# Side-chain preferences of a minibinder against ribonuclease VapC

The target is ribonuclease VapC from Actinomycetota.

Target sequence: MGVRPRYLLDTHVLLWMLAAPSRIPAEPLAELRERRTHLFVSAASAMEVATKTRLGRLPGGEALVAGWEARLAELGVEDLPIDGAAAIAAGAMTWEHRDPFDRLLAAQALRENLTLVTVDSAVLAFPGVRTLTW

Starting minibinder sequence: GKSLLEKFKEKYGKRFKKALKEFEENEDKNDKKLIAEYNKLMIDFEKDRAKLSPKDAKELRKAYEKYQSKIFDLVYDKI

In silico complex, binder last:
Amino acid sequence: MGVRPRYLLDTHVLLWMLAAPSRIPAEPLAELRERRTHLFVSAASAMEVATKTRLGRLPGGEALVAGWEARLAELGVEDLPIDGAAAIAAGAMTWEHRDPFDRLLAAQALRENLTLVTVDSAVLAFPGVRTLTW
Amino acid sequence: GKSLLEKFKEKYGKRFKKALKEFEENEDKNDKKLIAEYNKLMIDFEKDRAKLSPKDAKELRKAYEKYQSKIFDLVYDKI
Repeated sequence: MGVRPRYLLDTHVLLWMLAAPSRIPAEPLAELRERRTHLFVSAASAMEVATKTRLGRLPGGEALVAGWEARLAELGVEDLPIDGAAAIAAGAMTWEHRDPFDRLLAAQALRENLTLVTVDSAVLAFPGVRTLTW
Repeated sequence: GKSLLEKFKEKYGKRFKKALKEFEENEDKNDKKLIAEYNKLMIDFEKDRAKLSPKDAKELRKAYEKYQSKIFDLVYDKI
């Protein structure tokens, strides 16, 4: 069987796919929407979305939090939980970048053999994780 | 009668246009009152979309995607 691409979306890319897909160029958007492609989103992103919603900084955030599972299902995205081993790996990684959400995403991508979808230059600078970007 | 999809297109066409105009004209793009009003709009929108077939729900989402995108860009922090 052919290889099924497996992508972990960072929070911004998830939000773009949900609210602003035109912000993603046509070629990567088509890749992310391929039927054979397996998309994941981390529980870290769920926490980030809920946090920004509580702080009044995410337009449409209340509807997204309330309907989280349904919106992920509609987009064809699988929720990826964080276990203790992934959290320890995130904390222990040799990486100068201190953002705990980014460290969790990178650790999960490495542990689950996922390609991290991001445009964050700090994350792209980390040589340890495979990325899809534009 | 109008179909449920047609009724929702009319209802939300007015609401999204109004919301975008309010965000565009407001000096404070992070005005908590405007964001709360928009969150209410989005809760209503998603509840109404849940009443439609999957095909019609997707069509309604796509119809207002441009408005949602513009409001998102005005408010949400960039990378």

All the complexes described here are computer models, and the binding outcomes drawn from them are predictions, not measurements.

## The second helix and its neighbours

For the variant that changes isoleucine 43 to leucine, in the binder's second helix, we would expect binding on par with the starting design. Both side chains lie against the target's Glu62 and Ala63. The two are equal in size and similarly hydrophobic, and this surface seems indifferent to where they branch. The starting design remains the best design so far.

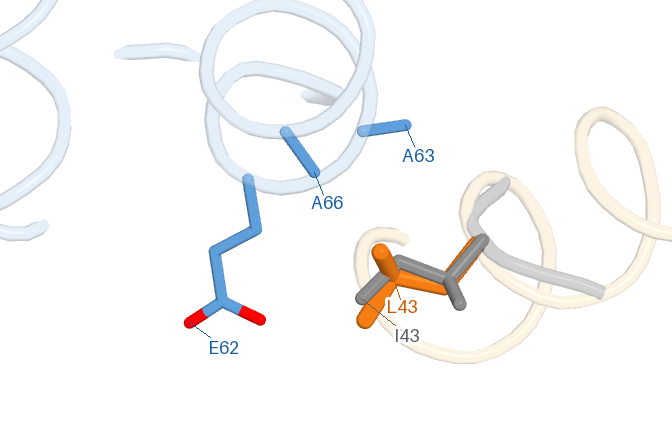
Isoleucine 43 to leucine beside the target's Glu62, Ala63 and Ala66, with the old side chain in gray, the new one in orange and target residues in blue. Only one of the repeated predictions is pictured each time, with dashes for its possible hydrogen bonds; only those that persist from model to model count as bonds in the text.

Mutating isoleucine 43 to valine, glutamate 46 to leucine and glutamine 68 to valine together appears, in the modelling, to compromise binding severely. No reliable complex emerges, so only the original contacts can be read. Valine shortens the side chain facing the target's Glu62 and Ala63, and leucine cannot keep the salt bridge from binder Glu46 to target Arg71. Gln68, in the binder's third helix, only grazes the target's Ala19. The loss cannot be assigned to any one mutation, and none is kept.

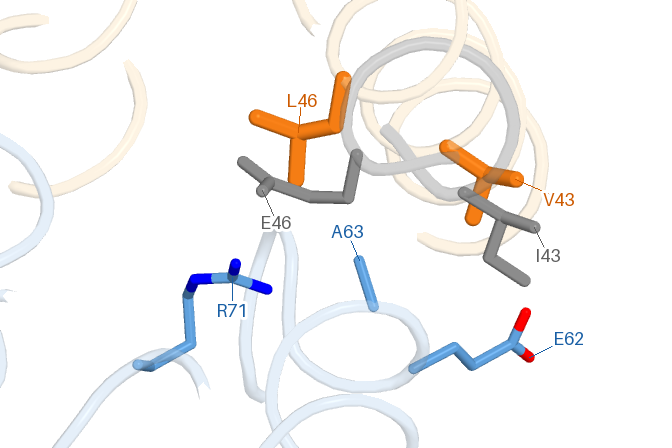
Isoleucine 43 to valine and glutamate 46 to leucine, with the target's Glu62, Ala63 and Arg71.

Should the binder's C-terminal tail carry lysine 78 to arginine, its affinity is predicted to hold steady. The lysine has no stable partner, whereas the arginine rests against the target's His12 and hydrogen-bonds to it through its own backbone. Meanwhile, the binder's Tyr76 loses its hydrogen bond to the target's Lys52. Gain and loss may cancel, and the lysine stays.

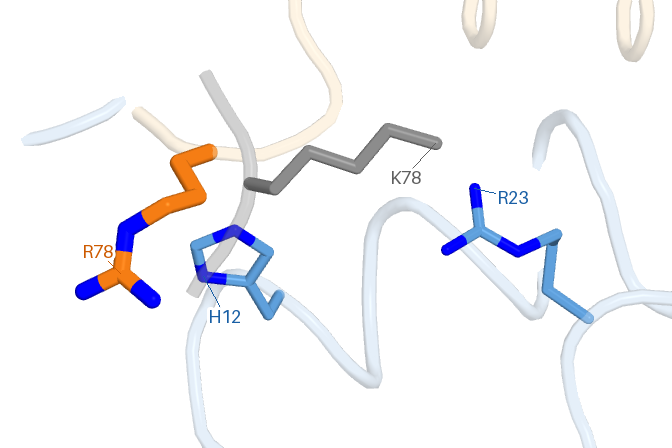
Lysine 78 to arginine, with the target's His12 and Arg23.

The predicted effect of combining arginine 49 to valine, arginine 61 to isoleucine and isoleucine 79 to valine is strongly detrimental, and the binder no longer settles into a credible position. In the starting design, Arg49 of the second helix pairs with the target's Glu74, though it also lies near the like-charged target Arg71, which Arg61 of the third helix brushes. The terminal Ile79 touches the target's His12 and Trp16. Placing branched hydrophobic residues beside a charged patch may be costly, but the mutations are not separated, and all are discarded.

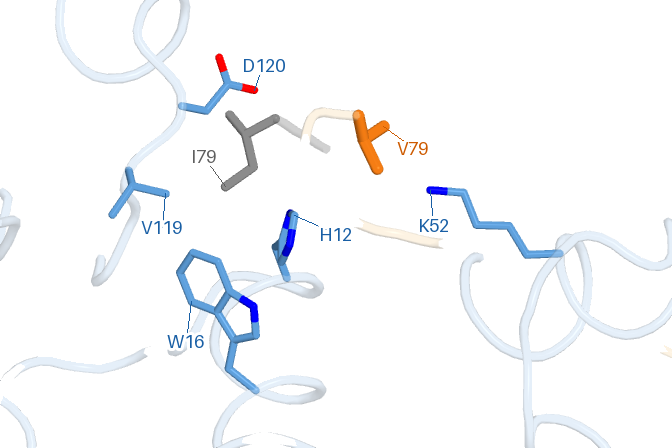
Isoleucine 79 to valine, with the target's His12, Trp16, Lys52, Val119 and Asp120.

With methionine 42 to phenylalanine, the modelled interaction suffers greatly, leaving no dependable arrangement of the two proteins. Met42 reaches from the binder's second helix to the target's Gly60. Because glycine has no side chain, this is a close approach to the target's backbone. A flexible methionine can adapt to such a surface, while a rigid ring probably finds too little room. Methionine is retained.

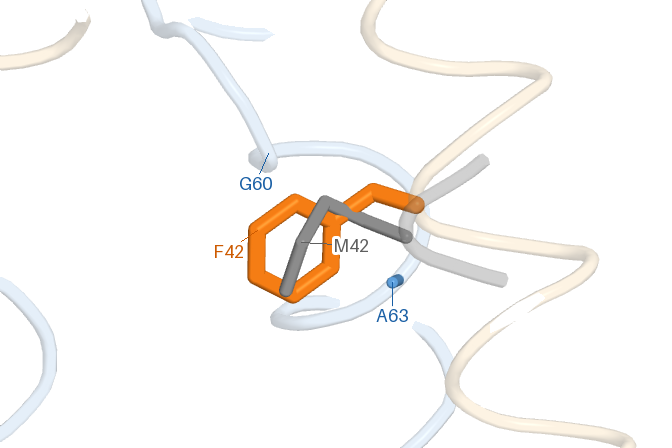
Methionine 42 to phenylalanine, with the target's Gly60 and Ala63.

## The third helix opposite the target's Pro21

For the glutamate 65 to phenylalanine variant, we would expect stronger binding than for the starting design. The glutamate, in the binder's third helix, lies against the target's Pro21, and the phenylalanine covers Ala19 as well. An aromatic ring plausibly suits this nonpolar patch better than a carboxylate, which is costly to shield from water.

The surroundings adjust too. The binder's Ser69 exchanges contact with target Ala20 for a hydrogen bond to the backbone of Ala19, and binder Phe72 leaves target Trp16 and gains Ala20. Binder Arg61 forms a salt bridge with target Glu74, while binder Tyr38 loses touch with target Gly60. This variant becomes the best design so far.

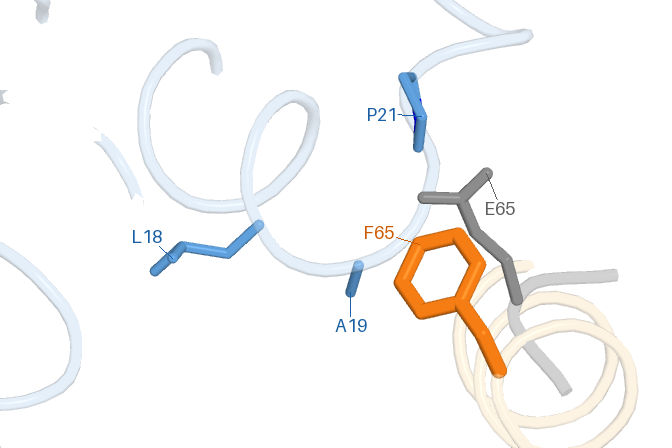
Glutamate 65 to phenylalanine, with the target's Leu18, Ala19 and Pro21.

Changing phenylalanine 65 to tryptophan appears to weaken binding in the models. The larger ring keeps the target's Pro21 but loses Ala19. Elsewhere, binder Glu46 regains its salt bridge with target Arg71, but binder Asp77 loses one with target Arg23, and binder Lys78 comes close to that same positive charge. The patch seems to reward a ring that fits, rather than hydrophobic bulk as such, so Phe65 stays.

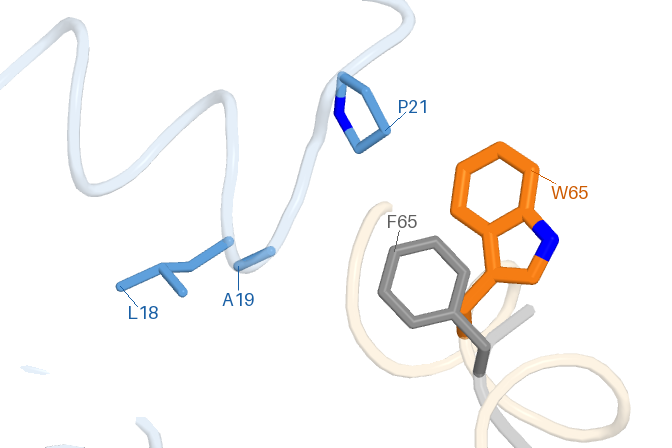
Phenylalanine 65 to tryptophan, with the target's Leu18, Ala19 and Pro21.

## The target's Pro59 loop and the binder's tail

Should the second helix carry tyrosine 38 to tryptophan, affinity is expected to fall. Either ring sits against the target's Pro59, but with tryptophan the binder's Met42, one helical turn away, loses contact with the target's Gly60. The extra bulk may hold the helix slightly off the loop. The mutation is not carried forward.

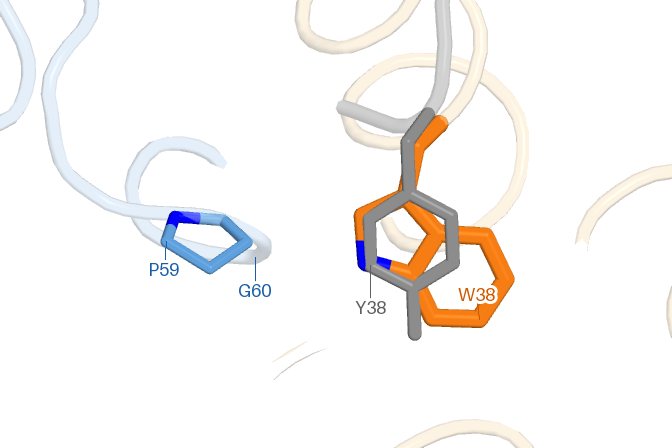
Tyrosine 38 to tryptophan, with the target's Pro59 and Gly60.

The computed effect of isoleucine 71 to valine together with tyrosine 76 to leucine is detrimental. Binder position 71, in the third helix, only skims the target's Pro59 with either residue. The tail changes more, since Tyr76 hydrogen-bonds to the target's His12 and nestles among His12, Leu15 and Leu58, whereas leucine reaches only Leu58. New contacts from binder Ile35 to target Arg57 and from binder Tyr38 to target Gly60 do not compensate. Losing the tyrosine's reach and hydroxyl without a polar replacement is a plausible cause, though untested alone. Neither mutation is kept.

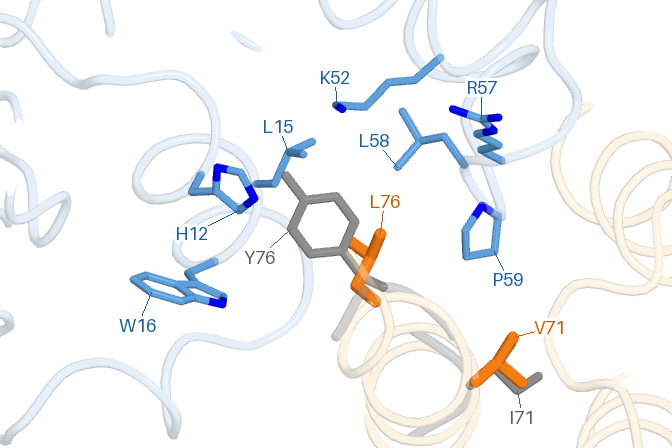
Tyrosine 76 to leucine and isoleucine 71 to valine, with the target's His12, Leu15, Trp16, Lys52, Arg57, Leu58 and Pro59.

With lysine 78 to aspartate, the predicted interaction is essentially unaffected. Unlike the lysine, the aspartate touches and hydrogen-bonds to the target's His12, and binder Tyr38 recovers contact with target Gly60. As with arginine at this position, reaching His12 brings no clear benefit, perhaps because a bond made by an exposed tail merely replaces one to water. The best design so far is unchanged.

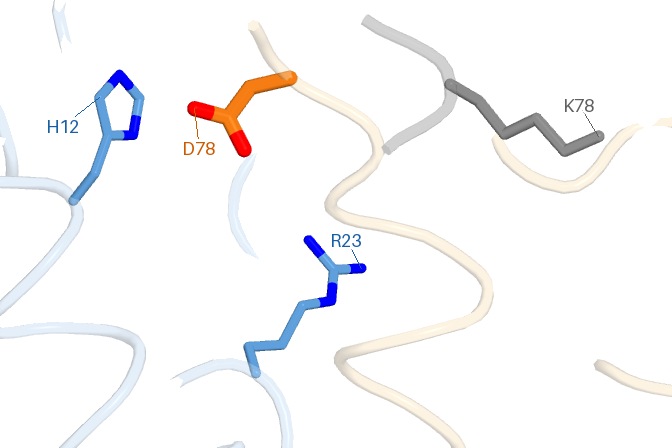
Lysine 78 to aspartate, with the old binder laid onto the new pose and the target's His12 and Arg23 drawn.

For the variant combining lysine 32 to histidine and tyrosine 38 to isoleucine, we would expect far weaker binding than for the best design so far. The models find no convincing way to seat it. Both positions in the second helix face the same stretch of target, where Lys32 hydrogen-bonds to the backbone of Leu55 and Tyr38 covers Pro59. Histidine is shorter than lysine, and isoleucine lacks a flat face to lay against proline. Either could matter, and both are dropped.

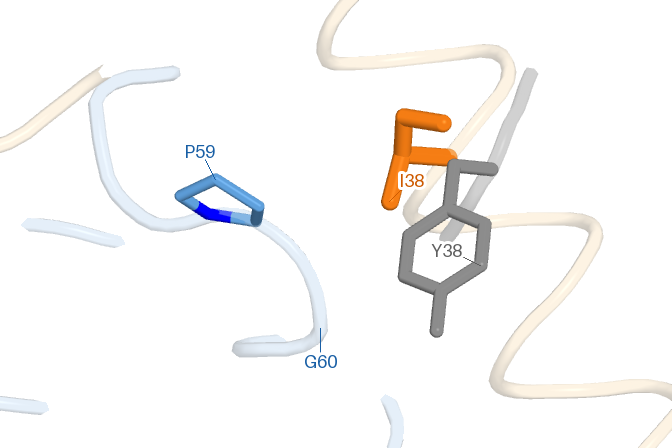
Tyrosine 38 to isoleucine, with the target's Pro59 and Gly60.

## Both helices and the region around the target's Arg23

Pairing isoleucine 43 to leucine with aspartate 73 to asparagine appears to boost binding in the models. Leu43 keeps the contacts with the target's Glu62 and Ala63. In the third helix, Asn73 replaces the aspartate's salt bridge to target Arg23 with a neutral hydrogen bond. Binder Glu46 also settles against target Ala63, and binder Arg61 loses its bridge to target Glu74.

The earlier neutral result for Leu43 hints at a role for Asn73, but it came from a different background, and the contacts do not explain the gain. Both mutations enter the best design so far.

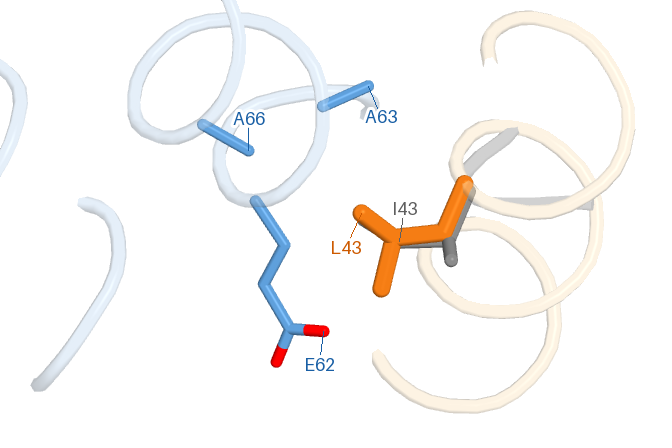
Isoleucine 43 to leucine, with the target's Glu62, Ala63 and Ala66.

Should the binder carry lysine 32 to asparagine, tyrosine 76 to threonine and isoleucine 79 to glutamine, its predicted affinity stays about the same. Binder position 32 now only brushes the target's Leu55 and Gly56, with either residue. Thr76 gives up the tyrosine's contacts with target His12, Leu15 and Leu58 and hydrogen-bonds to target Arg23 instead. Gln79 lies along target Arg57 and bonds to its backbone, whereas the isoleucine merely grazes Arg23. These new polar contacts may offset the missing ring, so Tyr76 is not indispensable in every setting. The variant is not adopted.

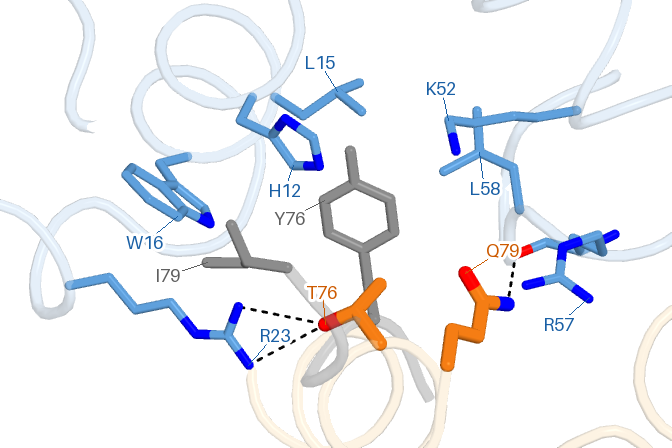
Tyrosine 76 to threonine and isoleucine 79 to glutamine, with the target's His12, Leu15, Trp16, Arg23, Lys52, Arg57 and Leu58.

The expected effect of tyrosine 38 to isoleucine, asparagine 39 to threonine and glutamate 46 to arginine is severely detrimental, and no trustworthy complex results. All three lie in the second helix. Tyr38 covers the target's Pro59, and Asn39 hydrogen-bonds to the backbone of target Gly60 and Gly61, which a shorter, branched threonine may not reach. Replacing Glu46, which rests on target Ala63, could also bring a positive charge near target Arg71. Ile38 recurs from another heavy loss but is never tested alone. None of these mutations is kept.

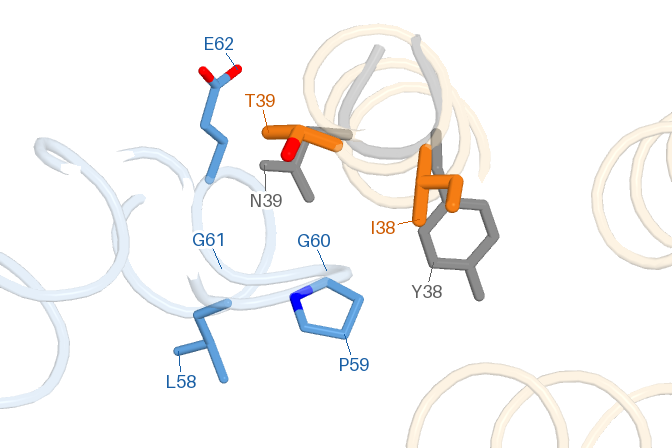
Asparagine 39 to threonine and tyrosine 38 to isoleucine, with the variant laid onto the earlier design's pose and the target's Leu58, Pro59, Gly60, Gly61 and Glu62 drawn.

With alanine 57 to serine, in the binder's third helix, the modelled interaction is little changed. The alanine has no lasting contact, and the serine only just reaches the target's Glu74, while binder Ile79 returns to target His12. A small polar group at the rim probably stays mostly in water, and alanine is retained.

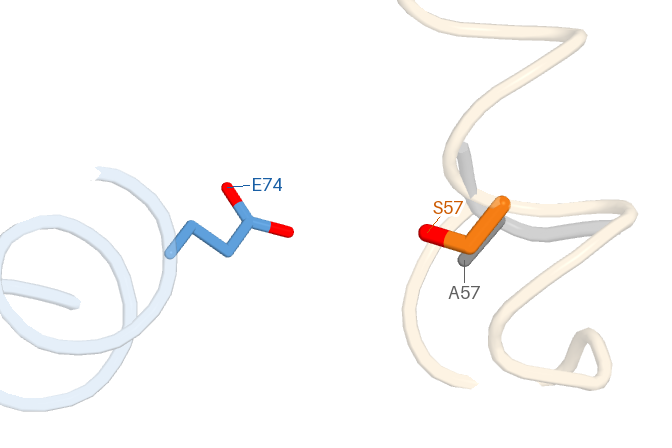
Alanine 57 to serine, with the target's Glu74.

For the variant with valine 75 to alanine, lysine 78 to aspartate and isoleucine 79 to glutamine, we would expect stronger binding than for the best design so far. Ala75, at the end of the third helix, still touches the target's Pro59, and binder Tyr76 now reaches that proline too. Asp78 forms a salt bridge with target Arg23, where the lysine had no steady partner. Gln79 makes no lasting contact, and binder Ile35 gains one with target Arg57.

A smaller residue at 75 may let the tail settle closer, while aspartate complements the arginine. However, Asp78 alone was neutral earlier and Gln79 was part of a neutral combination, so the credit belongs to the set. All three are kept.

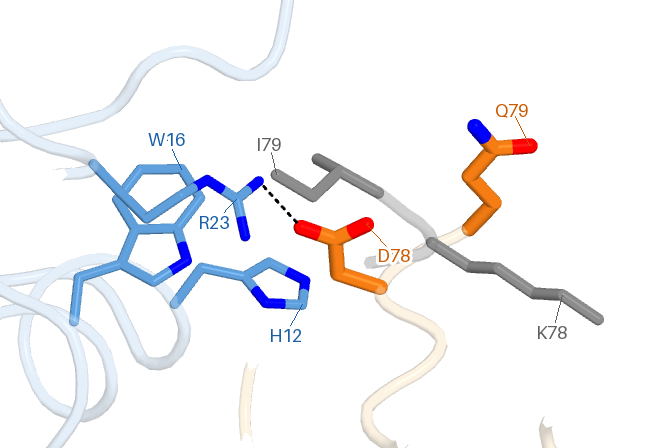
Lysine 78 to aspartate and isoleucine 79 to glutamine, with the target's His12, Trp16 and Arg23.

## The interface as a whole

This last variant is the best design overall. It differs from the start by Leu43, Phe65, Asn73, Ala75, Asp78 and Gln79, is predicted to bind far better, and has a confidently modelled interface.

Final minibinder sequence: GKSLLEKFKEKYGKRFKKALKEFEENEDKNDKKLIAEYNKLMLDFEKDRAKLSPKDAKELRKAYFKYQSKIFNLAYDDQ

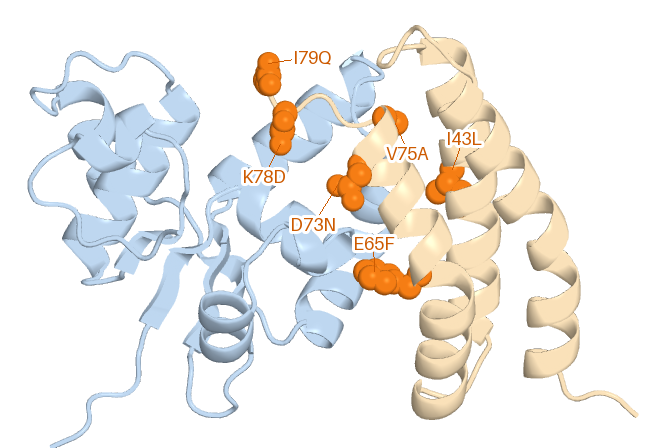
The whole final complex, with the target in pale blue, the binder in pale orange and the side chains that differ from the start as orange spheres.

The predictions favor a binder that fits closely against two parts of VapC. Along the target's Leu55 to Ala63, they favor keeping the binder's Tyr38 over Pro59, Asn39 bonded to the backbone of Gly60 and Gly61, and a flexible Met42 against Gly60, with leucine or isoleucine at 43. On the target's nonpolar surface from Leu15 to Pro21, they favor phenylalanine at binder position 65, the only single mutation predicted to help, supported by Phe72 and a backbone hydrogen bond from Ser69.

Toward the tail, the preferred combination has a small residue at 75, tyrosine at 76 reaching the target's His12, Leu15 and Leu58, and the polar Asn73 and acidic Asp78 facing the target's Arg23. Binder position 57 accepts alanine or serine, and 79 need not be hydrophobic.

The predictions argue against tryptophan at binder positions 38 and 65 and phenylalanine at 42. On weaker evidence from combined mutations, they also discourage isoleucine at 38, threonine at 39, leucine at 76, and replacing Glu46, Arg49 or Arg61 with hydrophobic residues near the target's Arg71 and Glu74.